# Side-chain swaps in an antibody Fv directed at human NXNL2

The surface of human nucleoredoxin-like protein 2 (NXNL2) covered by this antibody Fv consisted of a central, uncharged loop surrounded by helices and loops rich in arginine and lysine. All structures and binding effects described here were computed, and none was measured.

Target sequence: MVDILGERHLVTCKGATVEAEAALQNKVVALYFAAARCAPSRDFTPLLCDFYTALVAEARRPAPFEVVFVSADGSSQEMLDFMRELHGAWLALPFHDPYRHELRKRYNVTAIPKLVIVKQNGEVITNKGRKQIRERGLACFQDWVEAADIFQNFSV

Starting Fv: VH: QVQLVQSGAEVKKPGSSVKVSCKASGGTFSSYAIHWVRQAPGQGLEWMGVIIPIFGTADYNQRFKGRVTITADESTSTAYMELSSLRSEDTAVYYCARDSEYYDWAFDIWGQGTLVTVSS VL: DIVMTQTPLSLSVTPGQPASISCRSSQSLLYSDGETYLHWYLQKPGQSPQLLIYEVSNRFSGVPDRFSGSGSGTDFTLKISRVEAEDVGVYYCMQSTEWPYTFGQGTKLEIK

Structure prediction before any mutation:
């Protein structure tokens, strides 16, 4: 369970609400800071979607990986449109949850897109998730799962 | 290629305020932060604060708390730093600098600097 | 605040000779992600500072390979293997591990 999100609810792109603890337990969690009006965010999101899909949605054994979108959009509608257009089947912090700002502060996010890979207790595995995905593709996930001390069979 | 172009030099009296602008050209203004750093004559560099336009937030060095206000206007791609209650020791060159996701909290692009002189 | 201390404060170097600048922090610059956010800037005479080295040892784009950075924890070094005339100016280390960001007091490099 990610200690920083354990008592919160997350949303899917279809509007379903899930408990963060149940959805994130025993997984490597990527906190994704982005916004629809940010061109670099729009450029990176499809790459993250391909990465997520290969590890989770289309894998023979899904990897223990989840993405939580932390929106910097200006409205709920902008956030949902962005998710529908470009995102994978991952989760998001609700637009109206002020905790979006606390996460930015906690992880010192000053630029977007930013992909912060965290352990269950919220400790950072890497602040360079976007760079690692671009440079190494799927291979970077093995390093993340080892640092999180989570070992499972998965196929990509 | 992002460039940061600052407003021109200013001469101010003690107790007044100054507002320095920093216009960004190129790149996506909403994707990075603008920091403010000053350099008194013959002295080193001092970090003043940051504006993160996409999040609409600013954070300040506590030494300037209450005297500095940092803002941004996304529509003009311009950041502003306003320093109030000016003293002679505020005489300095004021720089804006970019912090982008590419260089991990380093400043990869700097404005040309704005000399603010505070004298009676 | 993290205090950054540079030594020496001034260097005079014969062209072609090496130079070394030390930067020490009052506490470890190791961040919770296992990385170290210690950077070096050069301010040439009459110019704005420019990024030279980021994250201890990574050269910024266009920086010659005669510049190298090293160190960990609280002790960091910038080395120039062969000083050239264009290298004159003031060198600053900066930490961005925690706010407020802080700079060393600077090291002025001159040619003999």

Residues are numbered sequentially along each chain. The prefixes H: and L: mark the binder's heavy and light chains, and unprefixed residues belong to the target.

In the starting model, H:Ser31 and H:Ala33 formed backbone hydrogen bonds with Ile112 and Thr110 of the central loop, while acidic side chains paired with Arg37, Arg104, Lys128, Arg130 and Lys131. Each mutant was built on, and compared with, the best design so far, termed the parent.

## H:I52L + H:F55D + H:E101V

The predicted affinity of this mutant came out even with that of the parent, which was kept. In CDR-H2, H:Asp55 exchanged the phenylalanine's nonpolar contacts with Ala72, Val109 and Ile112 for a hydrogen bond to His101 and a salt bridge to Arg104. H:Leu52 only grazed the target, H:Val101 lost the Arg130 salt bridge, and the Fv shifted. Polar gains may have offset lost packing.

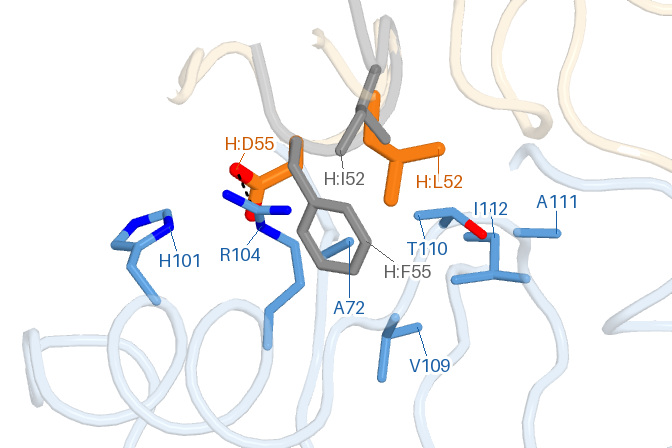
H:F55D and H:I52L near Ala72, His101, Arg104 and Thr110, with old side chains in gray, new ones in orange and target residues in blue. Throughout, dashed lines are the polar contacts of just the one model drawn; the discussion ignores those that don't recur across predictions.

## H:V50E + L:W99Y + L:Y101W

Predicted affinity was slightly down, and these swaps were dropped. In CDR-L3, L:Tyr99 gained a hydrogen bond to Asn108, whereas L:Trp101 lost the tyrosine's faint contact with that residue. H:Glu50 scarcely reached Thr110, and H:Ser31 traded Pro40 for Cys38. These small changes did not clearly explain the decline.

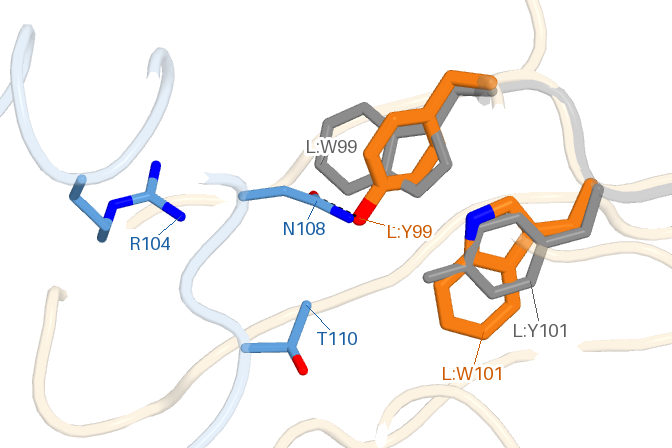
L:W99Y and L:Y101W with Arg104, Asn108 and Thr110.

## H:G27Y + H:V50E + H:Y102E + H:Y103G

Modelled engagement of the target intensified greatly, and this mutant became the parent. Yet none of the new residues made a firm contact: H:Glu50 merely brushed Arg104, Asn108 and Thr110, and CDR-H3 lost its packing and salt bridge with Arg130. The gains lay elsewhere, with H:Tyr32 settling against Ala111, H:Ile54 against Cys38 and H:Asp99 against Thr110. Added negative charge may have suited the basic surface, or glycine may have relaxed CDR-H3, but no single swap could be credited.

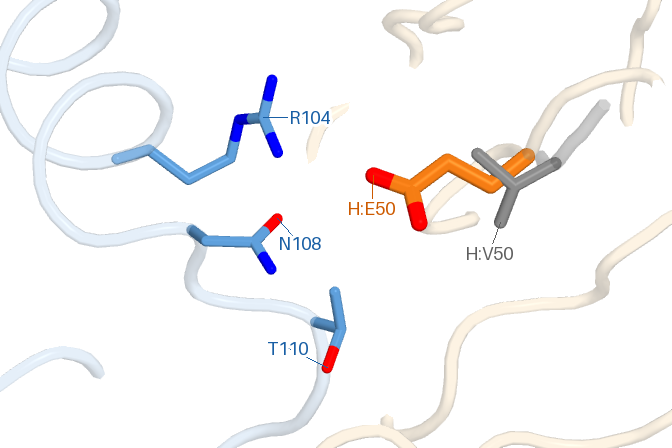
H:V50E with Arg104, Asn108 and Thr110.

## H:T57E + L:S32K + L:E98Q

Taken together, these swaps appeared neutral for predicted binding and were not retained. Where threonine had only skimmed Arg104, H:Glu57 formed a salt bridge with it and a hydrogen bond to His101. L:Lys32 in CDR-L1 reached the Arg106 backbone, while L:Gln98 stayed clear of the target. H:Phe55 lost contact with Ile112. The new polar bonds may have done little more than repay the cost of displacing water.

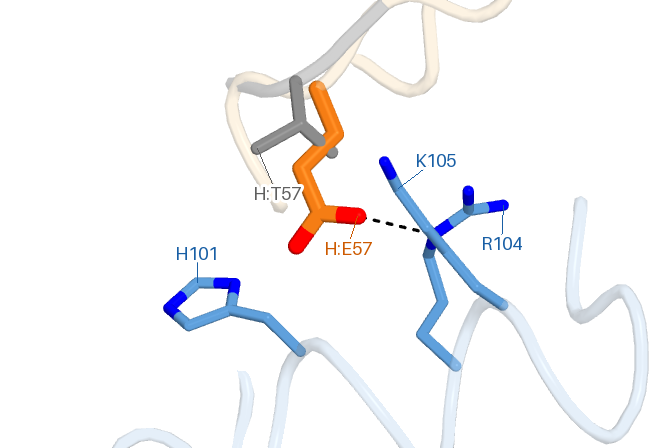
H:T57E with His101, Arg104 and Lys105.

## H:F55W + H:S100T + L:E98Q

Set against the parent, this mutant came out ahead in predicted affinity and replaced it. H:Phe55 had lain against Ala72, Arg104 and Ile112. The larger tryptophan gave up Ile112 but extended to Phe33, Ser71, Arg100 and His101. In CDR-H3, H:Thr100 lightly touched Ala111, H:Glu102 and H:Gly103 gained backbone hydrogen bonds to Lys114, and H:Glu102 paired with Arg134, although H:Asp104 lost a salt bridge to Lys114. L:Gln98 made no lasting contact. Broader aromatic packing and a reseated CDR-H3 were both plausible causes.

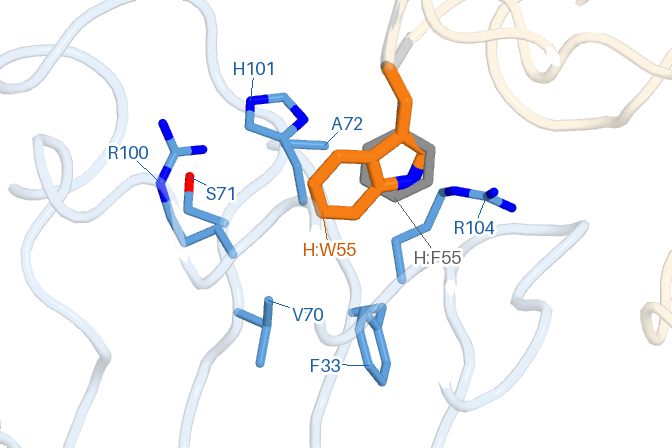
H:F55W with Phe33, Val70, Ser71, Ala72, Arg100, His101 and Arg104.

## H:Y32I + H:E102W + H:W105L

Computed affinity was flat for this mutant, so the parent stood. H:Trp102 kept the backbone bond to Lys114 but replaced the Arg134 salt bridge with packing along Arg130 and Lys131. H:Leu105 still covered Asn108 and Thr110 but, lacking the indole nitrogen, lost the hydrogen bond to the Asn108 backbone. H:Ile32 held Ala111 more loosely than tyrosine had. Gains and losses apparently cancelled.

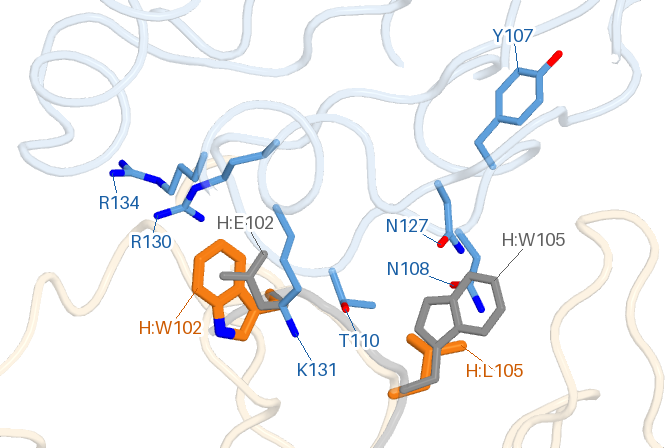
H:E102W and H:W105L with Asn108, Thr110, Arg130, Lys131 and Arg134.

## H:T28D + H:T57E + L:Q98H

Predicted engagement persisted essentially unchanged, and the swaps were set aside. H:Asp28 in CDR-H1 rested on Pro40 as threonine had, and L:His98 remained out of contact. H:Glu57 again bonded to His101 and Arg104, while L:Trp99 lost its packing against Lys105 and Asn108, which may have offset any benefit.

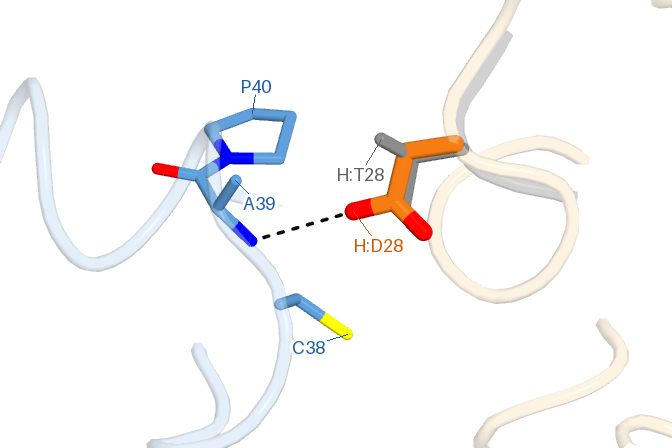
H:T28D with Cys38, Ala39 and Pro40.

## H:T28D + H:I52L + H:T57E

As a set, these swaps appeared neither to favor nor to disfavor modelled binding, and the parent remained. H:Asp28 added a hydrogen bond to the Ala39 backbone. H:Leu52 kept Thr110 while trading Arg104 for Val109. H:Glu57 leaned against His101, which also gained a hydrogen bond with H:Trp55. The extra hydrogen bonds thus brought no evident advantage.

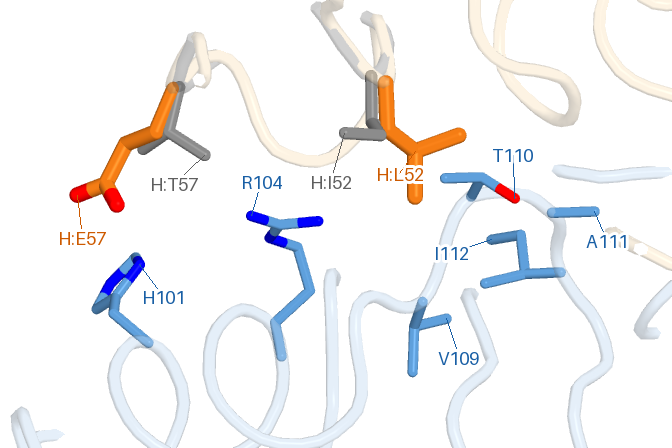
H:I52L and H:T57E with His101, Arg104, Val109 and Thr110.

## H:I54V + H:T57E

The expected affinity of this mutant came out level with the parent's, and it was not adopted. The shorter H:Val54 gave up packing against Ala35 and Arg37, kept Cys38, Ala72 and Ile112, and gained a backbone hydrogen bond to Arg37. H:Glu57 engaged His101 and Arg104, while Lys105 exchanged its contact with L:Trp99 for a salt bridge to H:Asp59. Polar contacts seemed to replace nonpolar ones of similar worth.

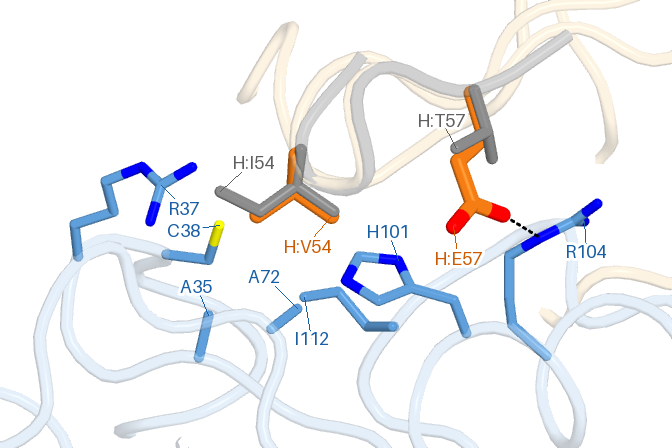
H:I54V and H:T57E with Ala35, Arg37, Cys38, His101 and Arg104.

## H:I52L + H:I54V + H:T57E

Predicted affinity was slightly up, and this mutant became the parent. H:Leu52 moved from Arg104 to Val109, H:Val54 again traded some packing for the backbone bond to Arg37, and both H:Glu57 and H:Trp55 hydrogen-bonded to His101. Each swap had already appeared in neutral mutants, so the small gain may have reflected a better joint fit of CDR-H2.

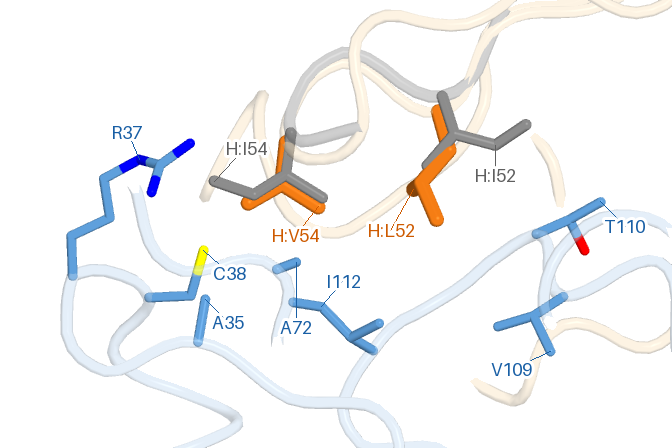
H:I54V and H:I52L with Arg37, Cys38, Ala72, Val109, Thr110 and Ile112.

## L:E55Q

Computed engagement held steady with this CDR-L2 swap, which was not carried forward. The glutamate's salt bridge to Lys128 became a hydrogen bond from glutamine. H:Asp104 and L:Glu35 also lost their hold on that lysine, as did L:Tyr31 on Val124. Charge pairing at Lys128 therefore seemed to contribute little.

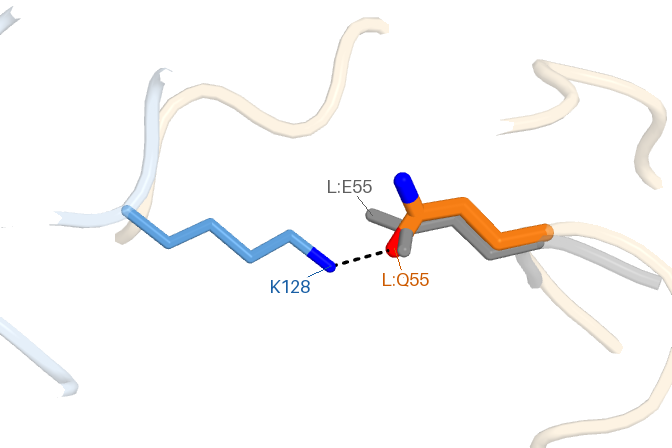
L:E55Q with Lys128.

## H:T28D + H:T100S + L:Q98H

Considered together, these swaps appeared neutral for predicted binding, leaving the parent in place. H:Asp28 stayed against Pro40, L:His98 had no stable partner, and H:Ser100 lost the threonine's light contact with Ala111. H:Glu102 released Lys114 and Arg134, but H:Asp104 paired with Lys114, suggesting that CDR-H3 had an alternative arrangement of comparable value.

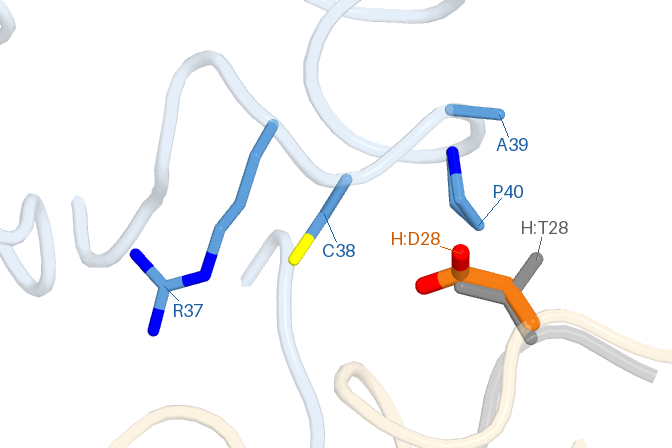
H:T28D with Arg37, Cys38, Ala39 and Pro40.

## H:T28D + H:E101P + L:Q98H

In modelled affinity this mutant came out even with the parent, which was retained. H:Pro101 made a backbone hydrogen bond to Arg130, which the glutamate had only grazed. H:Asp28 and L:His98 behaved like the residues they replaced. Possibly in exchange, H:Leu52 lost Val109, H:Glu57 its hydrogen bond to His101, and H:Glu102 its salt bridge to Arg134.

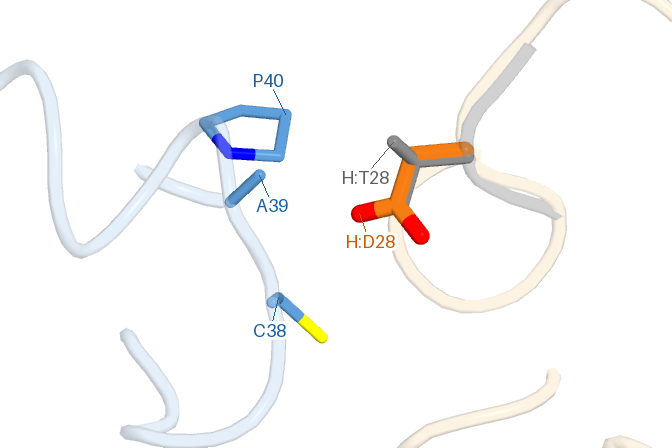
H:T28D beside Cys38, Ala39 and Pro40.

## H:T28D + H:T100S

Predicted affinity stayed flat, and the pair was not kept. H:Asp28 preserved the Pro40 contact, and H:Ser100 withdrew from Ala111. As in the earlier mutant that restored this serine, H:Leu52 lost Val109, H:Glu102 lost Lys114 and Arg134, and H:Asp104 took up Lys114. The recurrence suggested that heavy-chain position 100 influenced how CDR-H3 sat.

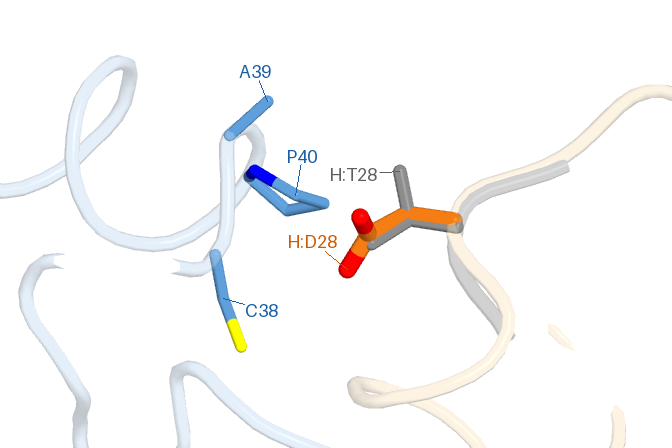
H:T28D and target residues Cys38, Ala39 and Pro40.

## The resulting design and the target's preferences

The best design was the H:I52L + H:I54V + H:T57E mutant, which had inherited H:G27Y + H:V50E + H:Y102E + H:Y103G and H:F55W + H:S100T + L:E98Q. It was predicted to bind far better than the starting Fv, and its interface was modelled with confidence.

Final Fv: VH: QVQLVQSGAEVKKPGSSVKVSCKASGYTFSSYAIHWVRQAPGQGLEWMGEILPVWGEADYNQRFKGRVTITADESTSTAYMELSSLRSEDTAVYYCARDTEEGDWAFDIWGQGTLVTVSS VL: DIVMTQTPLSLSVTPGQPASISCRSSQSLLYSDGETYLHWYLQKPGQSPQLLIYEVSNRFSGVPDRFSGSGSGTDFTLKISRVEAEDVGVYYCMQSTQWPYTFGQGTKLEIK

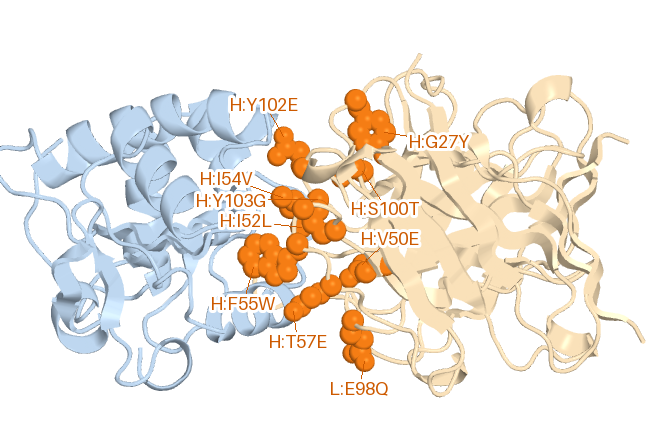
The whole final complex, with the target in pale blue, the binder in pale orange and side chains that differ from the start as orange spheres.

The predictions favored a binder that held the central loop through the backbones of H:Ser31 and H:Ala33, supported by H:Asp99 at Thr110 and a bulky hydrophobic residue such as H:Trp105 over Asn108. In CDR-H2 they favored aliphatic side chains at positions 52 and 54, combined with H:Trp55 spanning Phe33, Ala72 and Arg104, and H:Glu57 beside His101. Acidic H:Asp59 and H:Glu74 complemented Arg104 and Arg37, although neither was varied. The largest predicted gain came with the set that included acidic H:Glu50 and H:Glu102 and flexible H:Gly103, none of which firmly touched the target at the time.

The only combination the predictions disfavored, and only slightly, was the exchange of CDR-L3 aromatics made alongside H:V50E. They also argued against adding peripheral polar bonds for their own sake, since such bonds came and went around Ala39, Lys128 and Arg134 with little change in predicted affinity.